The target was a helix-turn-helix protein from Betaproteobacteria, possibly one domain of a larger chain. Its binding site combined a lysine-rich stretch near the N-terminus, the loop that follows, and a small hydrophobic patch.

Target sequence: MTPLRIARKQKNLTQKALAQVVGVSQAHISMVESGSERASAQLAEKLVEVIGRKLITEEQVLYPERYQND

The binder was an antibody Fv, numbered here sequentially along each chain, VH and VL.

Starting design: VH: EVQLVESGGGLVQPGGSLRLSCAASGFTFSDYDMNWVRQAPGKGLEWVSYILDSGLITYYADSVKGRFTISRDNAKNSLYLQMNSLRAEDTAVYYCARFQPVSVGYTKYSVMAYWGQGTLVTVSS VL: DIVMTQSPLSLPVTPGEPASISCRSSQSLLESDGDNMLDWYLQKPGQSPQLLIYLASNRFSGVPDRFSGSGSGTDFTLKISRVEAEDVGVYYCMQNYEGFTFGQGTRLEIK

A model of the two together, with the target as the first chain:
Amino acid sequence: MTPLRIARKQKNLTQKALAQVVGVSQAHISMVESGSERASAQLAEKLVEVIGRKLITEEQVLYPERYQND
Amino acid sequence: EVQLVESGGGLVQPGGSLRLSCAASGFTFSDYDMNWVRQAPGKGLEWVSYILDSGLITYYADSVKGRFTISRDNAKNSLYLQMNSLRAEDTAVYYCARFQPVSVGYTKYSVMAYWGQGTLVTVSS
Amino acid sequence: DIVMTQSPLSLPVTPGEPASISCRSSQSLLESDGDNMLDWYLQKPGQSPQLLIYLASNRFSGVPDRFSGSGSGTDFTLKISRVEAEDVGVYYCMQNYEGFTFGQGTRLEIK
Repeated sequence: MTPLRIARKQKNLTQKALAQVVGVSQAHISMVESGSERASAQLAEKLVEVIGRKLITEEQVLYPERYQND
Repeated sequence: EVQLVESGGGLVQPGGSLRLSCAASGFTFSDYDMNWVRQAPGKGLEWVSYILDSGLITYYADSVKGRFTISRDNAKNSLYLQMNSLRAEDTAVYYCARFQPVSVGYTKYSVMAYWGQGTLVTVSS
Repeated sequence: DIVMTQSPLSLPVTPGEPASISCRSSQSLLESDGDNMLDWYLQKPGQSPQLLIYLASNRFSGVPDRFSGSGSGTDFTLKISRVEAEDVGVYYCMQNYEGFTFGQGTRLEIK
């Protein structure tokens, strides 16, 4: 589980709704959440702004491999 | 003490409009995501709408999309539901409900743990 | 859309006896992380709904331990080990896998 997926689920947000607000495709959000693609710095900043700094940081979005929950 | 108080219900004709309010107190309103849930007389619960704590994201049940608009004013600790093009099937008690964050191990989740008393909307000619 | 079906719709029980309420979803509520996105609510007569169980099996704060939830995927059960008079009301399951959908409710009554 990446930090972005955990934070999104805690806010009861769909990938589609989140993607629409931050201006990317749902597929792009899915790939960033799974770790298949790395978010740009701009995307990370927008995601943190929408979800909230209490739940997620830009580093957690950009480098999910550093934040294993196991 | 968490308190949620709905108001603005009443009798309205089909095709009319009504605006519901939910006054929040006893917590930092701007930190919490909010819902509207309704219950037709003698029937079950139906989720209506969701709004993110910042107001940036909203969701609607298919039955109300395009007719209802959820909004919030965090400076006034208030949640709203603007209901347009009302139909008889919209007759219900409308509850506002606050999400409560919970955790199970590493899982983060949110539940509708706090509810208001509801306000009755009757759509009838 | 996910359809939530409860059974029975009406459940008369004798005080002190167990009760069991079933909830079935039209598709799996099991997330890839192993969580079942299913909550249980009770609405007592004349009251607003109250949360009982979240994520299929976790009791919310203050809920008596006679209430338990179980199940996975598409089939879920709420059990009350010994029904008390205060347990009368309508029980709803709700899925949170994709949006929010309540079951139609199970009315528990004392016979």

All structures and outcomes below were computed, with no affinity measurements behind them.

In the starting model, VH Asp33 and Asp53 formed salt bridges with target Lys11, while VL Glu31 and Asp33 paired with target Lys9. CDR-H2 covered the target's hydrophobic Leu13, Val21 and Val50, and CDR-H3 lay along its Gln10 and Asn12.

The first mutant combined VH Leu52→Ser, Tyr106→Gly and Lys108→Arg, and the predicted outcome was a loss in binding. In CDR-H2, Leu52 had rested against target Lys11 and Leu13, whereas serine only grazed Lys11. In CDR-H3, Gly106 gave up target Asn69, while Arg108 kept target Ile6 and Gln10 and added a backbone hydrogen bond. Lost packing may have outweighed that gain.

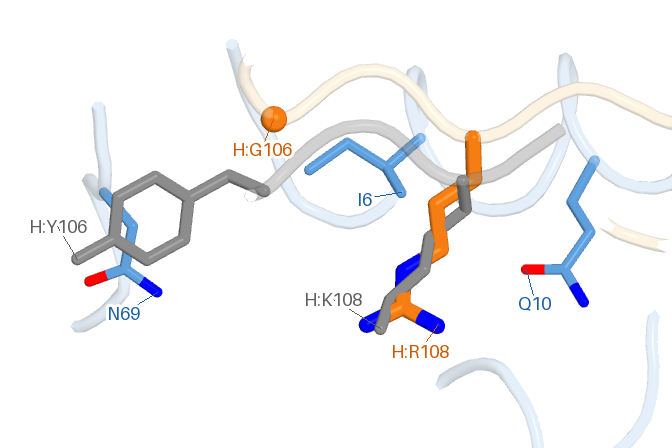
VH Lys108→Arg and Tyr106→Gly, with old side chains in gray, new ones in orange, and target Ile6, Gln10 and Asn69 in blue. In every panel, a dashed line is a polar contact in that particular model; only those that persist from model to model count as bonds in the text.

After VH Asp33→Gly and Leu56→Asn, the modelled affinity was far lower, and the antibody could not be placed reliably. Glycine removed a CDR-H1 charge facing target Lys11, and asparagine put a polar amide where CDR-H2 had met target Val50. Either could have hurt.

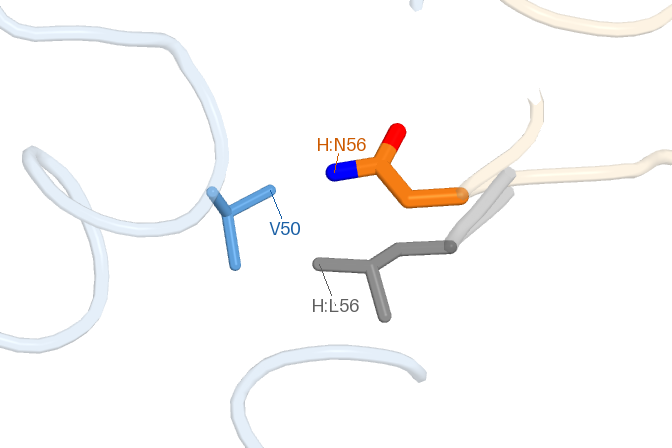
VH Leu56→Asn beside target Val50.

Pairing VH Asp33→Gly with VL Ser32→Ala would, by prediction, make binding weaker. VL position 32, in CDR-L1, hardly reached target Arg5 with either side chain. The salt bridge from VH Asp33 to target Lys11 vanished, however, as did one from VH Asp31 to target Lys54, making glycine the likelier cause.

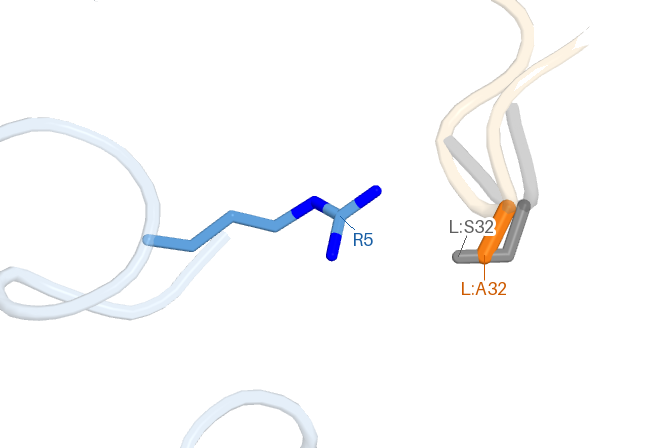
VL Ser32→Ala near target Arg5, with the old binder laid onto the new pose.

The computed result of VH Asp33→Arg with Tyr50→Ala was a large loss, with no dependable structure. Arginine would be expected to repel target Lys11. Alanine, meanwhile, removed a CDR-H2 side chain that had hydrogen-bonded to that lysine's backbone and leaned on target Leu13.

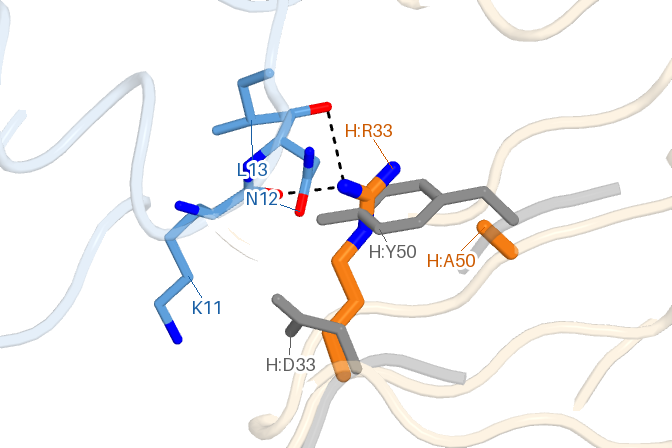
VH Asp33→Arg and Tyr50→Ala with target Lys11, Asn12 and Leu13.

With VH Ser110→His and VL Asp33→Gln, predicted affinity fell sharply and the binding geometry became uncertain. The small CDR-H3 serine had hydrogen-bonded to the backbone of target Gln10, where a histidine ring may not fit. Neutral glutamine could not maintain the CDR-L1 salt bridge to target Lys9.

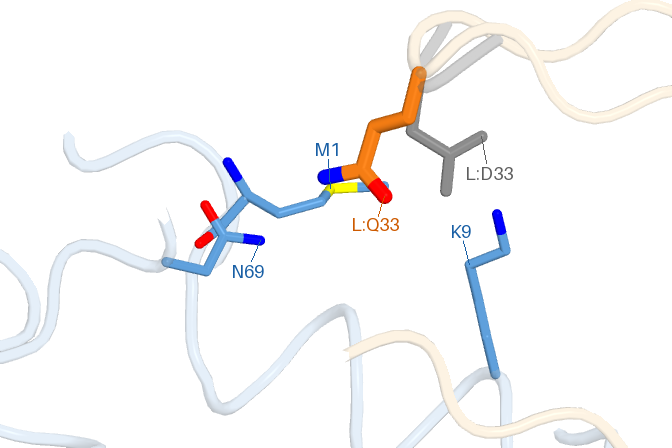
VL Asp33→Gln laid onto the earlier pose, near target Met1, Lys9 and Asn69.

VH Leu56→Ile and Phe99→Leu were predicted to make binding stronger, and this mutant became the running best. Position 56 stayed hydrophobic but shifted from target Val50 to Val21. In CDR-H3, Leu99 made much less contact with target Asn12 than the phenyl ring had, while VH Ser110 gained a hydrogen bond to that asparagine, perhaps because there was more room. The gain came despite VL Asp33 losing its salt bridge to target Lys9, and neither change could be credited alone.

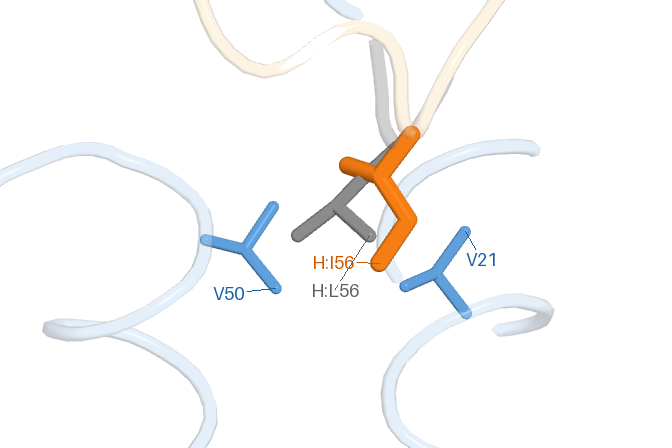
VH Leu56→Ile with target Val21 and Val50.

On that new background, the modelled outcome of VH Lys108→Arg and VL Ser32→Ile was about the same binding, so neither was kept. Arginine preserved the positive charge and the contacts with target Ile6 and Gln10, adding a backbone hydrogen bond to the latter. VL Ile32, like serine, only brushed target Arg5. Elsewhere, contacts gained and lost seemed to balance.

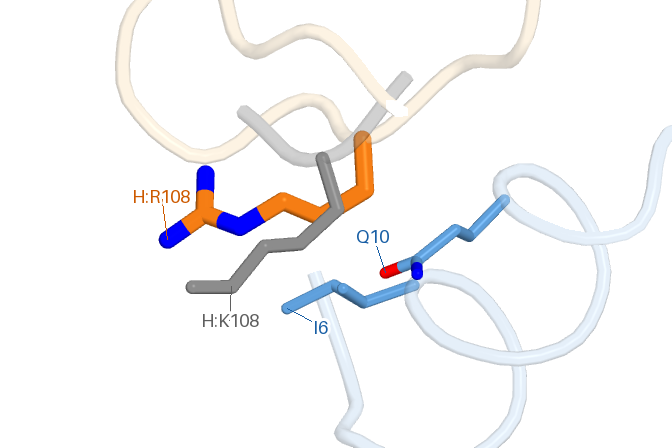
VH Lys108→Arg beside target Ile6 and Gln10.

After VH Tyr106→Gly with VL Glu31→Asn and Met37→Val, the expected affinity was much lower, and no convincing complex emerged. In the running best, VH Tyr106 only skimmed target Asp70 and VL Met37 had no consistent partner. VL Glu31, in CDR-L1, had formed salt bridges with target Arg5 and Lys9, so losing its charge was the most plausible explanation.

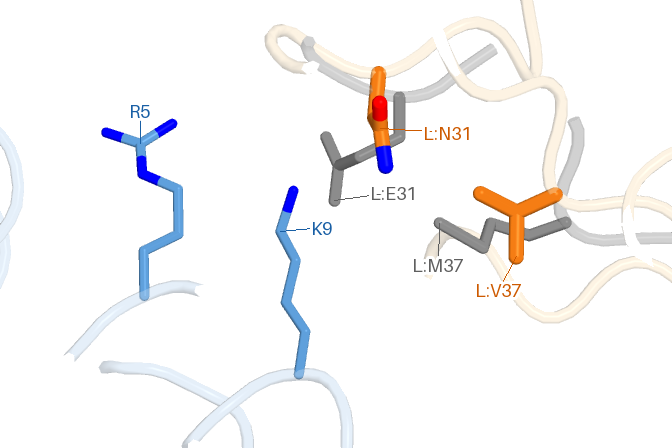
VL Glu31→Asn and Met37→Val with target Arg5 and Lys9.

VH Lys108→Glu plus VL Met37→Tyr would, on this prediction, make binding far weaker. No trustworthy structure resulted, but shorter, negatively charged glutamate may have been a poor substitute for the lysine lying along target Ile6 and Gln10. The bulky tyrosine could also have crowded neighboring antibody loops.

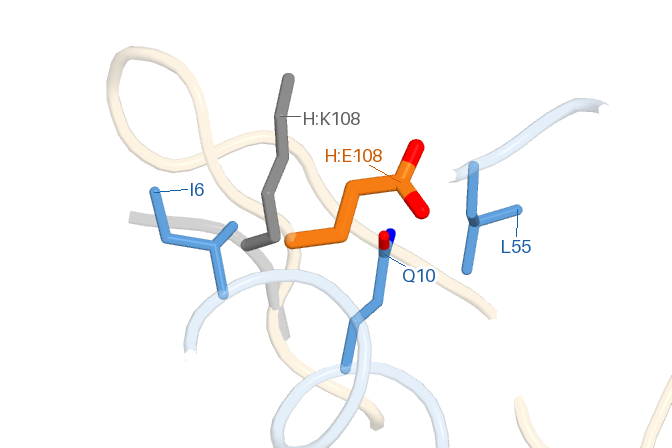
VH Lys108→Glu laid onto the earlier pose, near target Ile6, Gln10 and Leu55.

The predicted outcome of VH Tyr106→Leu, Thr107→Val and Lys108→Arg was an improvement, and all three CDR-H3 changes entered the running best. Their own contacts did not explain it: Leu106 grazed target Ile6 and Asp70, position 107 still had no steady partner, and Arg108 touched the target more lightly than lysine had. The benefit may have been indirect, since VH Tyr50 regained target Leu13 and VH Ile56 and Ile57 settled against target Val50. Yet the same shifts had appeared without benefit when Arg108 accompanied VL Ile32.

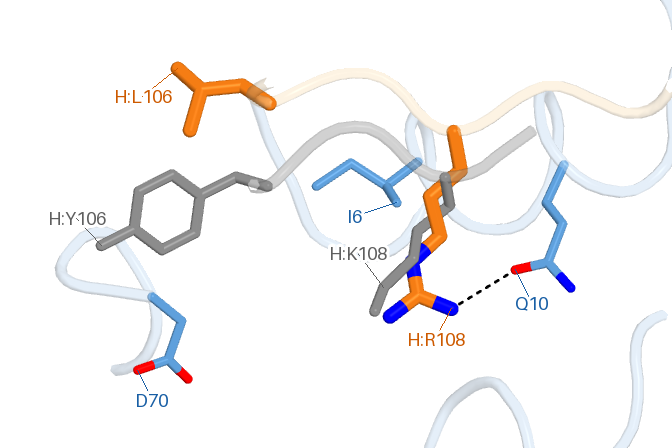
VH Lys108→Arg and Tyr106→Leu with target Ile6, Gln10 and Asp70.

After VH Ile57→Leu and Leu106→Gly, computed affinity was lower than that of the new running best. In CDR-H2, Leu57 held target Leu13 and Val21 but lost Val50, suggesting that isoleucine's branching suited the patch better. Gly106 lost a faint contact with target Asp70 and may also have loosened CDR-H3.

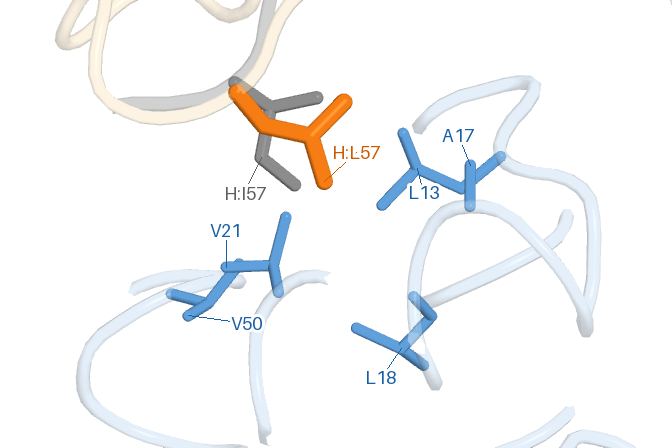
VH Ile57→Leu among target Leu13, Ala17, Leu18, Val21 and Val50.

VH Ser54→Met, Leu99→Tyr and Pro101→Arg were predicted to weaken binding greatly, leaving the complex poorly defined. Pro101 had sat against target Gln10, and arginine replaced its rigid CDR-H3 ring with a positive charge near an already basic helix. The other changes added bulk near target Val50 and Asn12, where space may have been limited.

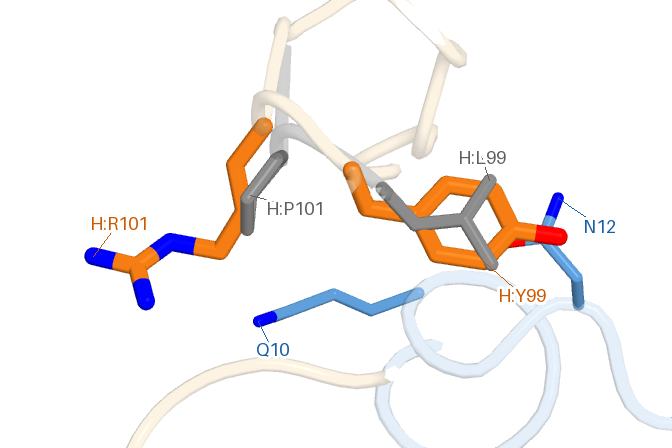
VH Pro101→Arg and Leu99→Tyr laid onto the earlier pose, with target Gln10 and Asn12.

The modelled result of VL Leu30→Val and Gly99→Leu was a large loss, with no reliable placement. The old contacts offered little explanation, as Leu30 in CDR-L1 had no stable target contact and Gly99 in CDR-L3 scarcely reached target Thr14. Either residue may have supported its loop's shape.

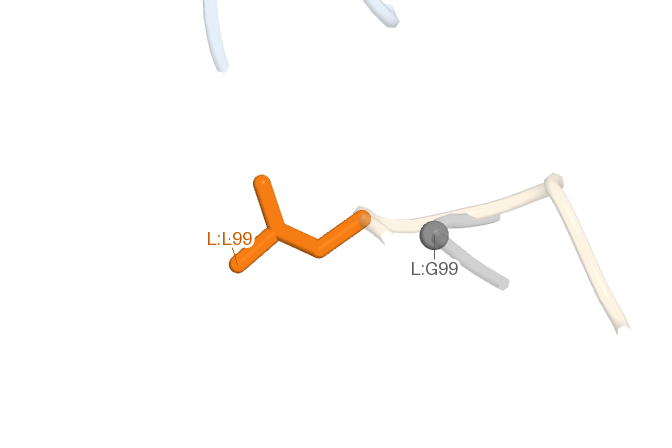
VL Gly99→Leu, with no target residue close enough to draw.

Following VH Ser54→Thr, Leu99→Trp and Ser110→Arg, predicted affinity was far lower and the pose was doubtful. Ser110 had hydrogen-bonded with target Gln10 and Asn12, and Leu99 lay beside the latter. Two large side chains probably overfilled this region, while threonine was a milder change in CDR-H2.

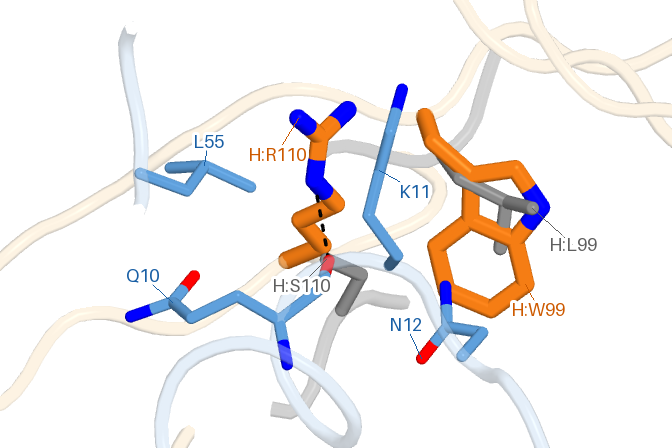
VH Ser110→Arg and Leu99→Trp with target Gln10, Lys11, Asn12 and Leu55.

VH Arg108→Pro with Ser110→His would, as computed, make binding much weaker, again without a credible pose. Proline may have distorted CDR-H3 beside the target helix, and histidine removed the small hydroxyl that had reached the backbone of target Gln10.

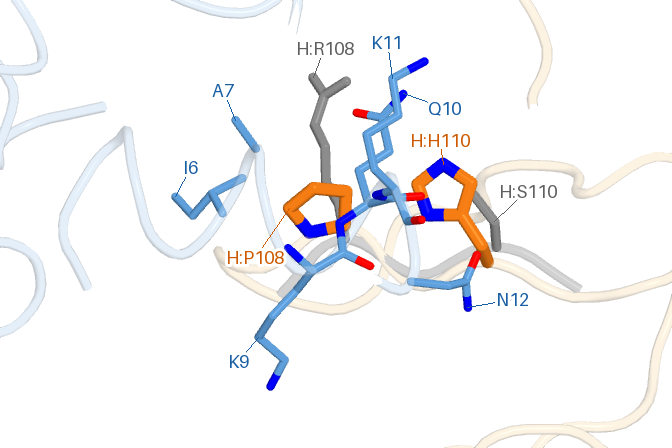
VH Ser110→His and Arg108→Pro laid onto the earlier pose, near target Ile6, Lys9, Gln10 and Asn12.

The best design overall carried VH Leu56→Ile, Phe99→Leu, Tyr106→Leu, Thr107→Val and Lys108→Arg. It was predicted to bind far better than the start, with moderate confidence in its interface.

Final design: VH: EVQLVESGGGLVQPGGSLRLSCAASGFTFSDYDMNWVRQAPGKGLEWVSYILDSGIITYYADSVKGRFTISRDNAKNSLYLQMNSLRAEDTAVYYCARLQPVSVGLVRYSVMAYWGQGTLVTVSS VL: DIVMTQSPLSLPVTPGEPASISCRSSQSLLESDGDNMLDWYLQKPGQSPQLLIYLASNRFSGVPDRFSGSGSGTDFTLKISRVEAEDVGVYYCMQNYEGFTFGQGTRLEIK

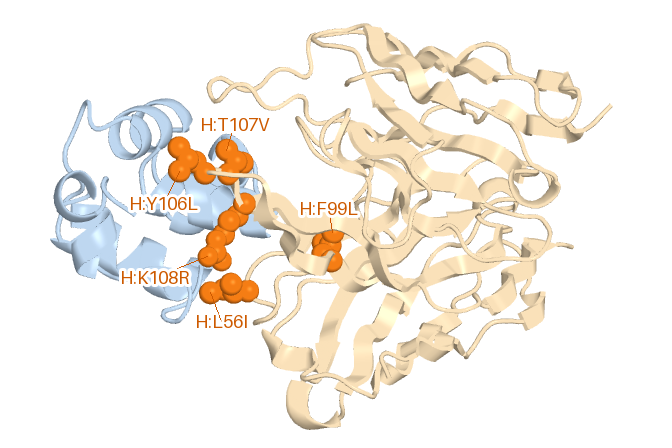
The final complex, with the target in pale blue, the binder in pale orange and the changed side chains as orange spheres.

For this target, the predictions favored acidic side chains facing its lysines: VH Asp33 and Asp53 at Lys11, VH Asp31 at Lys54, and VL Glu31, Asp33 and Asp35 at Lys9. They favored hydrophobic cover for target Leu13, Val21 and Val50, supplied by VH Tyr50, Leu52, Ile56 and Ile57. Around target Gln10 and Asn12, the preferred arrangement was compact, with VH Leu99, Pro101 and a hydrogen-bonding Ser110, supported by VL Asn96 and Phe100.

Because changes always came in groups, the warnings remain inferences. The predictions argued against removing the acids at VH 33 or VL 31, trimming CDR-H2's hydrophobic side chains, adding bulk at VH 99, VH 110 or VL 99, and placing glycine at VH 106 or glutamate or proline at VH 108.